Researcher: The site on this aminomethyltransferase folate-binding domain-containing protein, from unclassified Gammaproteobacteria, poses a mixed chemical problem. Greasy side chains and an arginine share a helical surface bordered by lysine-rich loops, so a binder meets nonpolar groups and positive charge side by side.

The target sequence is: MNIQELNYDAKDENSLCISVSGIDAAKFLQGQFSNDIDILTEKSYQNSSFSTNQGKVIAIFKIIKEKDSFVIVINKEISDYFIEKLSMYVLMSKVNIEVMRDIHVYGVIGEVANAFIKKNNLNLYSVMKNNDVCILNNSKDETKGLTVLSKLTGTTLQKTSHFNANHFLDIKKGMIRITMESKEKYIPQVLNLEDLNGISYKKGCYTGQEIVARTHYLGKIKKKLVLFSCSSINLKIEDKIFDEDKQVVGEILTSAFENDDSYLYFAVIKLDSVDRHLVSNNHRLNLITF

The starting design, an 88-residue minibinder, is: SSDRYDRTGPDAPINELREIARDARGEDNDDLEEIAAHEKMIDDFEAFYRAKGPENATLEEMAAFFKGKGLDDEAAAYLVAEFDRARQ

A model of the two together, with the target as the first chain:
């Protein structure tokens, strides 16, 4: 594996890695997460989530299997809360949960990422690793990209821009980053976990599964996660979204992500309103497909 | 909460299905026809089950009942599995 072929963008300062280890780690995580840990291999990663007993999402993350542990790639802003809530279920299990302070998260996009994927014949959700670097194929459709977990810093990694390519890749896949303001509001299906392949409906019991399963088999969601572009940097989490009849139809769920000369926001919107003329704080919202 | 069905005793399996139908209404569900349809389906299933007798209704017959109400194979299998788990 030739990591010198990769030009890393800016470090994703808002992502961090958590190690879950111990002889009971797989059984423990299988009881807590929406995806099926038992099918995860060292050559792949999963998108997954952790929810309350009422199925309200606490966190959305990537999970990677190591020989003797699991690595969770998660939004830094929710990481302390995530560890606190997850740790409540450890009880008598032989499980250790630790922040990996020596691992940094980067992204690679564009022709460099595309060439690497092609040369190495990487499929979606593929993982490649050595002792220093773990590379995830974080592509969606035409948007080719890699997430890179690295112990390497300084002169062995070159920064080519201030653009947070890793966060951009997550946004393009429809993967929202949960914060203290957005936690415990919505079920995984509303937050796009189905399209992220982040829910197993065929695994055994896990925390919050009753609500998630019932929604899937019998229910209908009435709201969904959408991506907007907007000219304003100033929209805030929980800002209301209005239709042309000035009715509240949803809310903003993230802060601005700068992309060229506009700003990207995730929101949850009533399904019957996604194609309407939508505003927040008097700014027009333009729907982007992810 | 205080408005949930009793999950113990001889009615526990039917009450599990009632809880499922109630929760399937979703967070902001205002489709009164859908809500009523799900509640009626569970009432009709209870009548079917009582008419068969507990020892005589097979899992296949229960799944066929739900499919006859318009549920797909997976939804029917899910409800039957939850009912069977709750009665054991």
């Amino acid at each position: 594996m030739n990591i010198q072929e990769l030009n890393y963008d800016a470090k994703d300062e808002n992502s961090l890695c958590i190690s879950v280890s111990g002889i009971d780690a797989a059984k423990f995580l299988q009881g807590q997460f929406s995806n099926d840990i038992d099918i995860l291999t060292e050559k792949s990663y999963q998108n997954s989530s952790f929810s309350t007993n009422q199925g309200k999402v606490i966190a959305i993350f990537k999970i990677i299997k190591e020989k003797d542990s699991f690595v969770i790639v998660i939004n830094k802003e929710i990481s302390d809360y995530f560890i606190e809530k997850l740790s409540m279920y450890v009880l008598m299990s032989k499980v250790n949960i630790e922040v990996m302070r020596d691992i940094h998260v980067y992204g690679v996009i564009g022709e460099v990422a595309n060439a690497f994927i092609k040369k190495n014949n990487l499929n979606l959700y593929s993982v490649m690793k050595n002792n220093d670097v773990c590379i995830l194929n974080n592509s969606k459709d035409e948007t080719k990209g890699l997430t890179v977990l690295s112990k390497l810093t300084g002169t062995t990694l070159q920064k080519t821009s201030h653009f947070n390519a890793n966060h951009f890749l997550d946004i393009k896949k429809g993967m929202i980053r949960i914060t203290m303001e957005s936690k415990e509001k919505y079920i995984p299906q509303v937050l796009n976990l189905e399209d992220l392949n982040g829910i197993s409906y065929k695994k055994g019991c896990y925390t919050g599964q009753e609500i998630v399963a019932r929604t899937h088999y019998l229910g209908k969601i009435k709201k969904k996660l959408v991506l907007f572009s907007c000219s304003s940097i100033n929209l805030k989490i929980e800002d209301k979204i209005f239709d042309e009849d000035k009715q509240v139809v949803g809310e903003i769920l993230t802060s601005a992500f700068e992309n060229d000369d506009s700003y990207l926001y995730f929101a949850v919107i009533k399904l019957d309103s996604v194609d309407r003329h939508l505003v927040s704080n008097n700014h027009r919202l333009n729907l982007i497909t992810f | 909460s205080s408005d949930r069905y009793d999950r113990t005793g001889p009615d526990a399996p039917i009450n599990e299905l009632r809880e499922i139908a109630r929760d399937a209404r979703g967070e902001d569900n205002d489709d009164l026809e859908e809500i009523a349809a799900h509640e009626k389906m569970i009432d009709d299933f209870e009548a079917f089950y009582r008419a068969k007798g507990p020892e005589n209704a097979t899992l296949e017959e229960m799944a066929a009942f739900f499919k006859g109400k318009g549920l797909d194979d997976e939804a029917a299998a899910y409800l039957v599995a939850e009912f069977d788990r709750a009665r054991q």

Modeller: The structures are computed, and every effect on binding comes from a calculated interface score rather than an experiment. Initially, the binder's helices 1 and 4 lie against target residues I211, A213, R214, Y217 and L218, while an acidic binder loop reaches nearby lysines. Each step is compared with the reference, the best design so far.

Researcher: Binder L79, in helix 4, rests against target L218. What does L79F do?

Modeller: It is inferior by the score, so L79 stays. The variant has no reliable docked arrangement from which to read contacts. Possibly a rigid aromatic ring fits poorly in the space that leucine occupies.

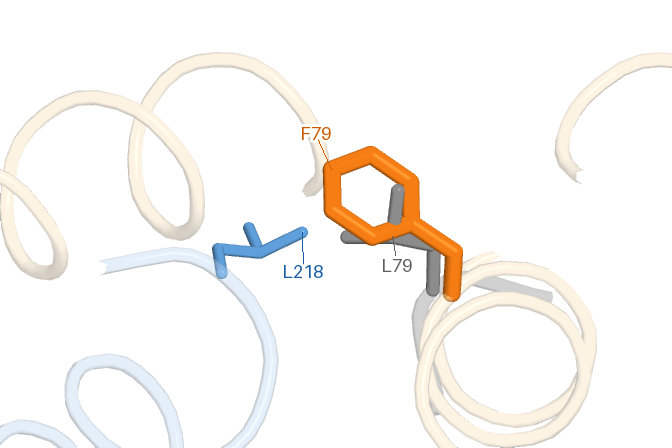
L79F beside target L218, with the old side chain in gray, the new one in orange and the target in blue. Throughout, dashed lines are the polar contacts of just the one model drawn; some don't hold up in repeat predictions, and the text doesn't count them.

Researcher: Binder I20, in helix 1, touches target R214 and L218. How about I20L?

Modeller: It is predicted to be tolerated, scoring about the same, and the reference is unchanged. Leucine only grazes those two residues. The binder shifts, and its E27, N29 and L71 lose their contacts with target K56, K222 and L218, respectively. These losses do not explain the level result.

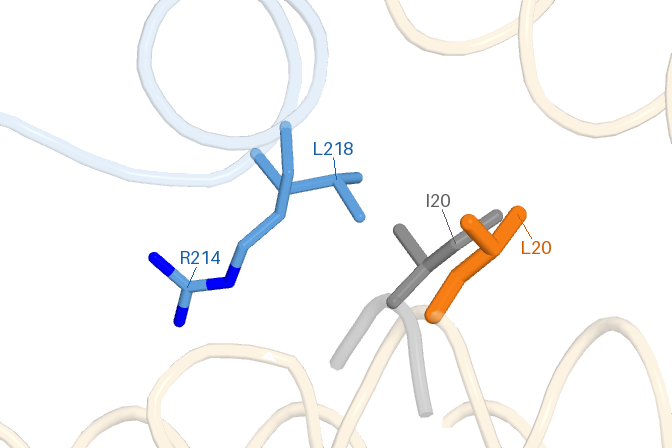
I20L with target R214 and L218.

Researcher: What about L59P? That leucine, in binder helix 3, has no lasting contact with the target.

Modeller: It comes out ahead in the prediction and becomes the reference. Proline makes no persistent contact either, so the interface offers no explanation. Its restricted backbone might influence how the binder's helices settle.

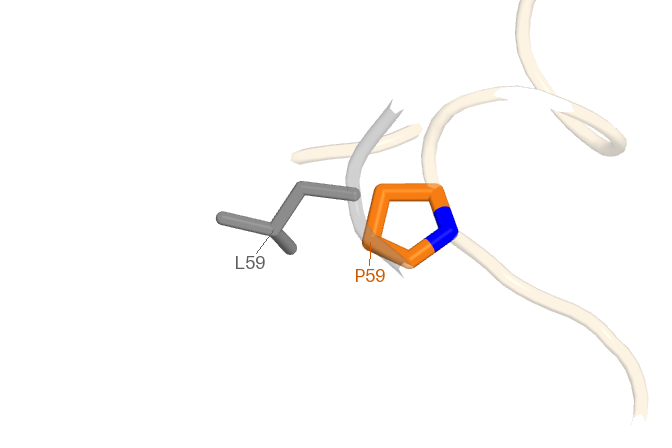
L59P, with no target residue near enough to be drawn.

Researcher: In this reference, binder I20 leans on target R214. What happens with I20M?

Modeller: The mutation is predicted to boost binding and is carried forward. Methionine reaches both R214 and L218. Binder H38 gains a hydrogen bond to the L218 backbone, while binder L71 loosens its contact with that residue. A long, flexible side chain may span the two target residues more comfortably than branched isoleucine or leucine.

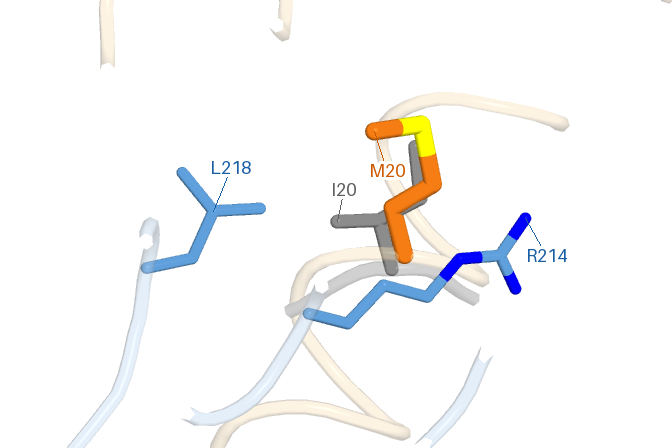
I20M with target R214 and L218.

Researcher: Binder L71, in a loop, now just brushes target L218. How does L71I fare?

Modeller: It comes out behind in the prediction, and L71 remains. Isoleucine keeps no regular contact with the target. Binder Y78 picks up L218, but the H38 hydrogen bond disappears, as does the contact between binder A75 and target Y217. Moving the branch closer to the backbone may disturb how these neighbours sit.

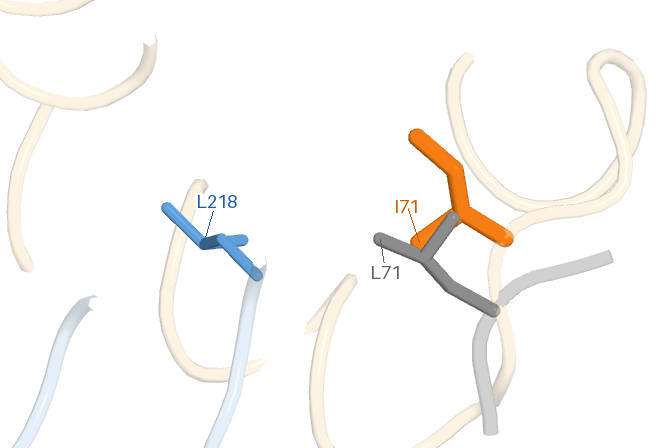
L71I beside target L218.

Researcher: Binder E16, in helix 1, forms a salt bridge with target R214. What follows from E16L?

Modeller: The variant is superior by the score and takes over as the reference. Leucine hardly meets R214, but binder E19, one helical turn along, now pairs with the arginine. Binder D31 also gains a salt bridge to target K222, while binder Y78 comes away from R214. The benefit plausibly lies in the rearranged charge pairs: removing one salt bridge can let a nearby acid take its place.

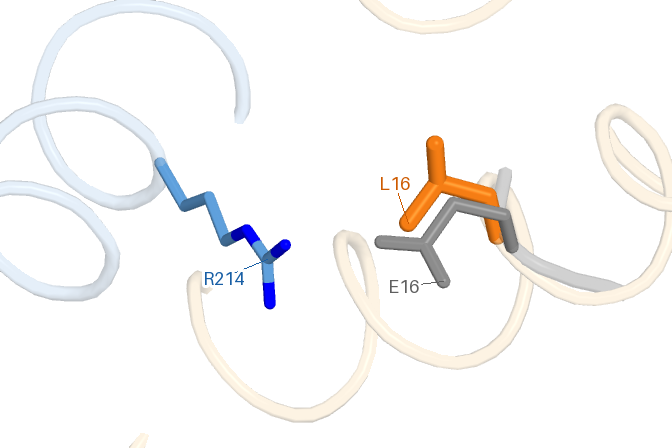
E16L beside target R214.

Researcher: Then take binder E19, the helix 1 residue now paired with target R214. What does E19P give?

Modeller: It is predicted to be severely damaging, so E19 stays. Proline has no sustained target contact, and the binder moves. Binder D23 loses its hold on target I211 and R214, including its salt bridge, although binder M20 gains I211 and binder E74 gains target Y217. Proline removes both a charge and a backbone hydrogen-bond donor, so helix distortion probably compounds the lost pairing.

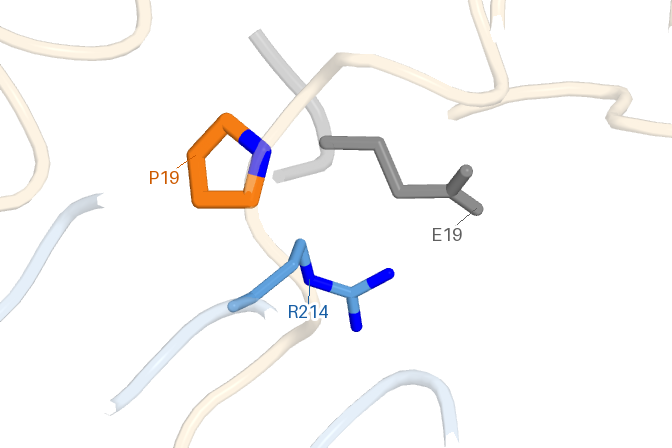
E19P beside target R214.

Researcher: Binder R7 is a loop residue with no consistent target contact in the reference. What is the effect of R7Q?

Modeller: It comes out about level in the prediction and is not adopted. Glutamine also stays clear of the target. A salt bridge appears between binder E27 and target K56, without an evident benefit.

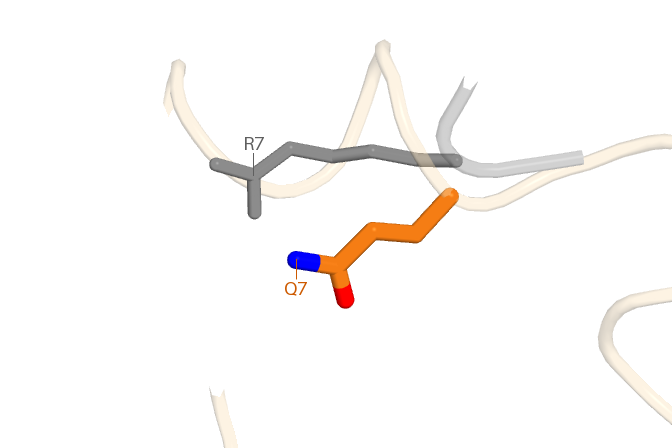
R7Q, with no target residue within drawing range.

Researcher: Another binder loop residue, N29, lightly touches target K222. And N29D?

Modeller: The score is essentially unchanged, so the reference stands. Aspartate does not engage the lysine. Binder R25 gains a backbone hydrogen bond to K222 and binder E27 pairs with target K56, but binder D31 loses its packing and salt bridge with K222. The gains and losses may simply cancel.

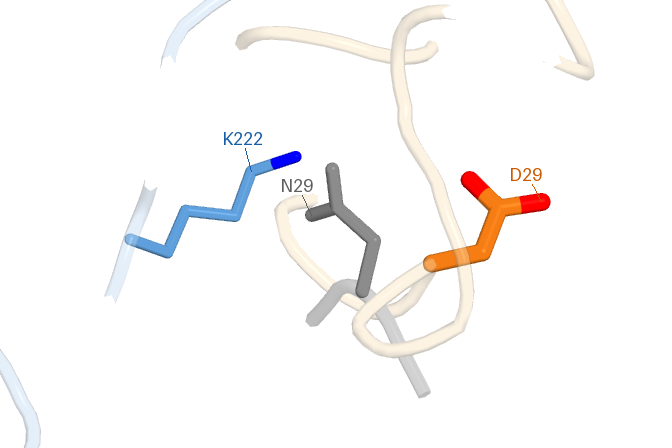
N29D beside target K222.

Researcher: Consider R7Q/R22E/F83L. These binder positions lie in a loop, helix 1 and helix 4, respectively, and none stays in touch with the target. How does this step turn out?

Modeller: The combination is predicted to be advantageous, and all three mutations enter the reference. None of the new side chains holds a target contact. Binder E27 pairs with target K56, but that also happens with R7Q alone, which is neutral, so the bridge does not account for the gain. A more negative binder might suit this basic site, or internal packing might change. No single mutation can be credited.

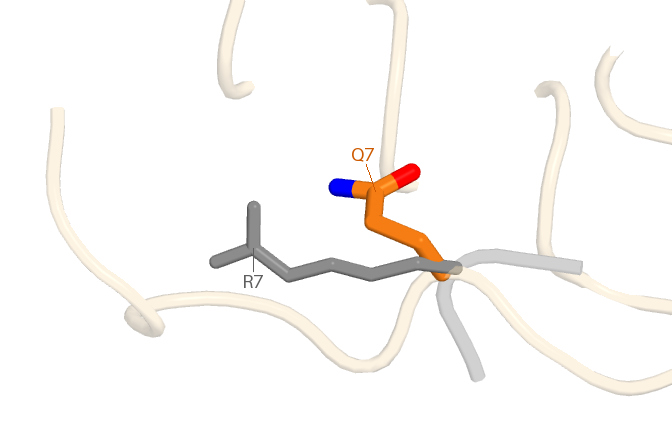
The R7Q position of the combined step, with no target residue close enough to show.

Researcher: Binder Y78, in helix 4, lies across target A213 and Y217. What about Y78L?

Modeller: It falls far behind in the prediction, and the tyrosine is retained. No dependable bound structure emerges. Leucine is still hydrophobic, but probably cannot replace the reach and broad face of the aromatic ring.

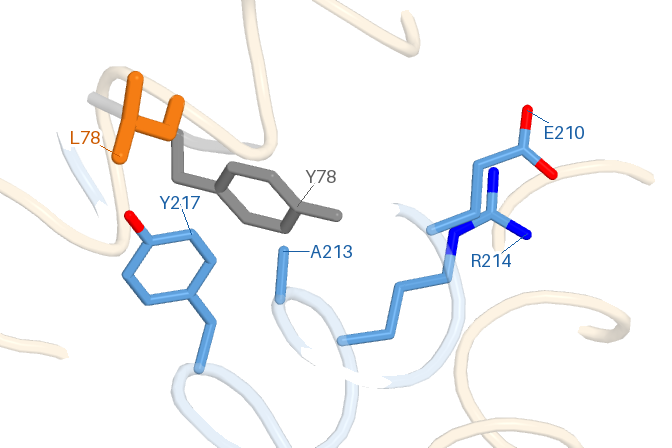
Y78L with target E210, A213, R214 and Y217.

Researcher: Binder M20 and A24, in helix 1, both contact target R214 and L218, and binder A75, in helix 4, sits against target Y217. What does M20V/A24L/A75T do?

Modeller: It is markedly inferior by the score, and none of it is kept. V20 touches only R214, L24 extends its contacts to target G219, and T75 hydrogen-bonds to the Y217 backbone. Binder D28 gains a salt bridge to target K223, while binder E82 and Y78 engage R214. However, binder D23 no longer nestles against R214, E27 loses target K56, and D31 loses its packing with target K222. Shortening one side chain while enlarging two may spoil a close fit despite the new contacts, though the blame cannot be divided.

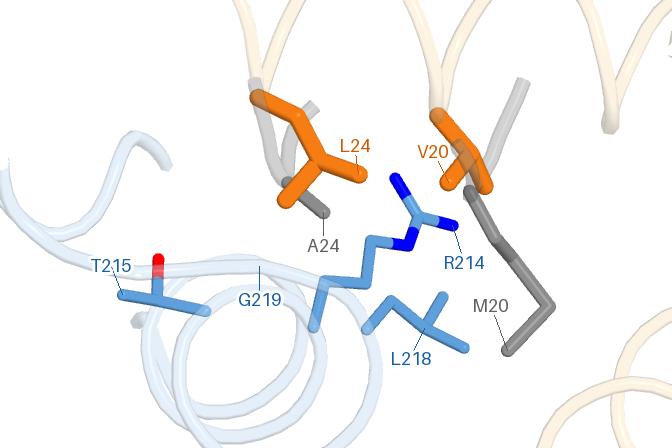
A24L and M20V with target R214, T215, L218 and G219.

Researcher: Binder E74, in helix 4, makes a salt bridge with target K202. How does E74F compare?

Modeller: It is predicted to diminish binding sharply, leaving E74 in place. Phenylalanine merely skims target Y217, so the charge pair seems to be given up for very little packing.

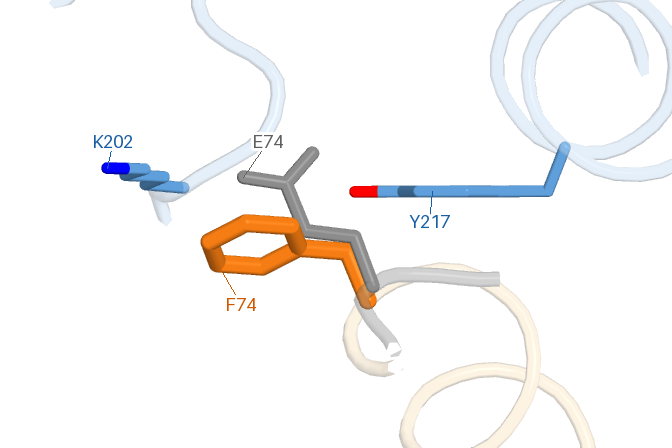
E74F with target K202 and Y217.

Researcher: And E74V, replacing the same partner of target K202?

Modeller: That is predicted to be damaging, though less so than phenylalanine, and it is also set aside. Valine does settle against Y217, which may partly offset the missing salt bridge. Both results suggest that an acid serves this position better than a nonpolar group.

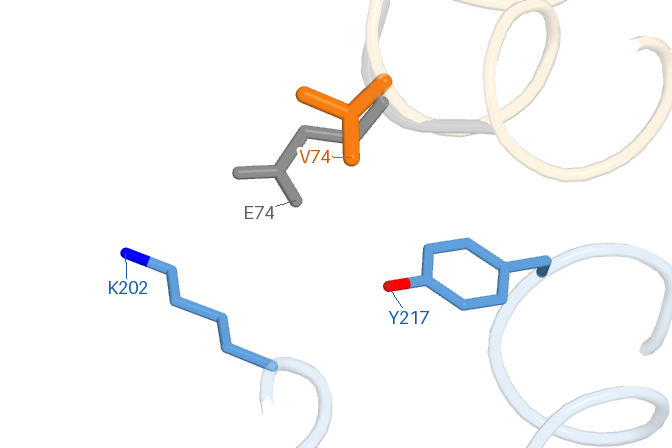
E74V with target K202 and Y217.

Researcher: Binder M20, in helix 1, spans target R214 and L218. What comes of M20E?

Modeller: It comes out far behind in the prediction, with no trustworthy placement on the target, so methionine stays. Although an arginine is close, glutamate would probably have to shed water beside nonpolar L218 and crowd the binder's acidic E19 and D23.

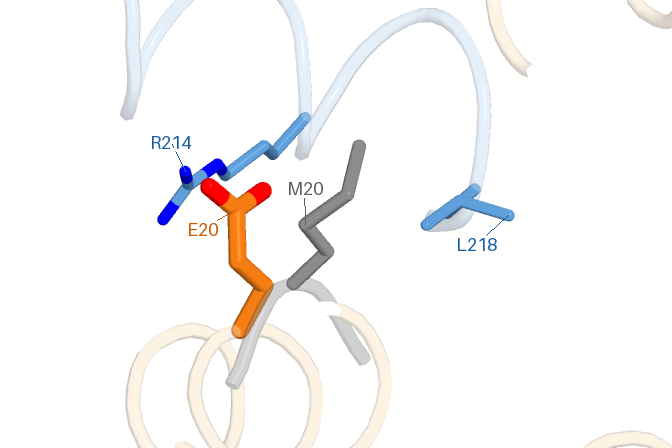
M20E, laid onto the earlier design's pose, with target R214 and L218.

Researcher: Binder D23, also in helix 1, touches target I211 and R214 and forms a salt bridge with the latter. What does D23M bring?

Modeller: A large drop in predicted binding, so D23 is kept. Methionine contacts target E210, I211 and R214, and binder E34 meets target K220. But methionine cannot pair with a charge, and the salt bridges from binder E19 to R214 and binder E27 to target K56 vanish too. Extra packing apparently cannot make up for leaving the arginine without these acidic partners.

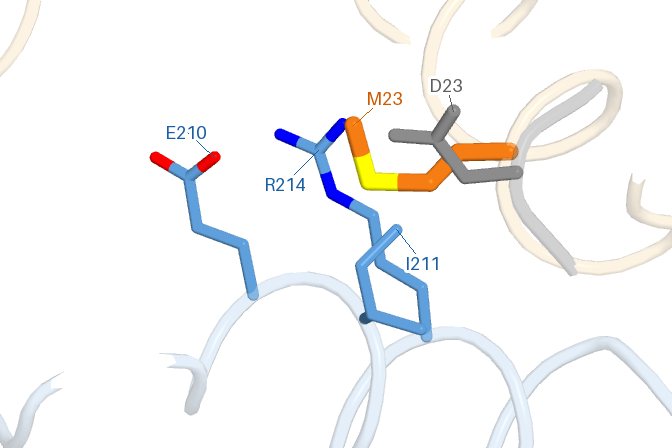
D23M with target E210, I211 and R214.

Researcher: Which design is best overall?

Modeller: The one carrying R7Q/E16L/I20M/R22E/L59P/F83L. It is far superior to the start by the score, and its interface is predicted with confidence.

Its sequence is: SSDRYDQTGPDAPINLLREMAEDARGEDNDDLEEIAAHEKMIDDFEAFYRAKGPENATPEEMAAFFKGKGLDDEAAAYLVAELDRARQ

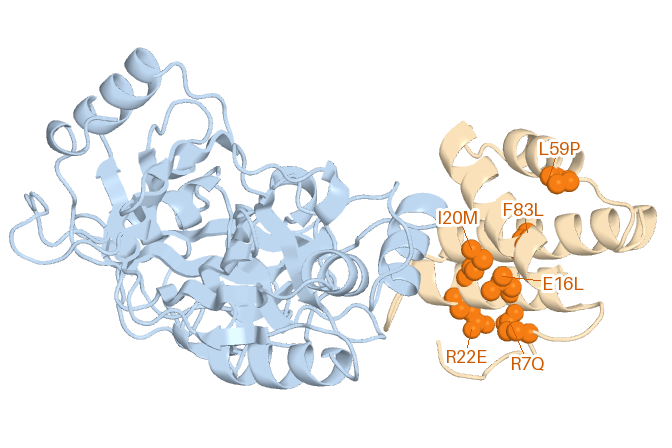
The whole final complex, with the target in pale blue, the binder in pale orange and side chains that differ from the start as orange spheres.

Researcher: What does this target want from a binder?

Modeller: The predictions favor a snug nonpolar centre bordered by well-placed acids. Around target L218, they prefer flexible methionine at binder position 20 and leucine at 71 and 79. Binder Y78 supplies an aromatic ring against target A213 and Y217. Small alanines at 24 and 75 complete the fit, though neither is varied alone, and binder H38 hydrogen-bonds to the L218 backbone.

Acids at binder positions 19 and 23 pair with target R214, and one at 74 pairs with target K202. Binder E27, D31 and E34 add salt bridges to target K56, K220 and K222, with less evidence for their individual worth.

The predictions argue against charge at binder position 20, proline at 19, nonpolar replacements at 23 or 74, a ring at 79 and leucine in place of the ring at 78. Placement appears to matter more than simply adding acid or grease, since the acid at 16 is dispensable and a new one at 29 brings no gain.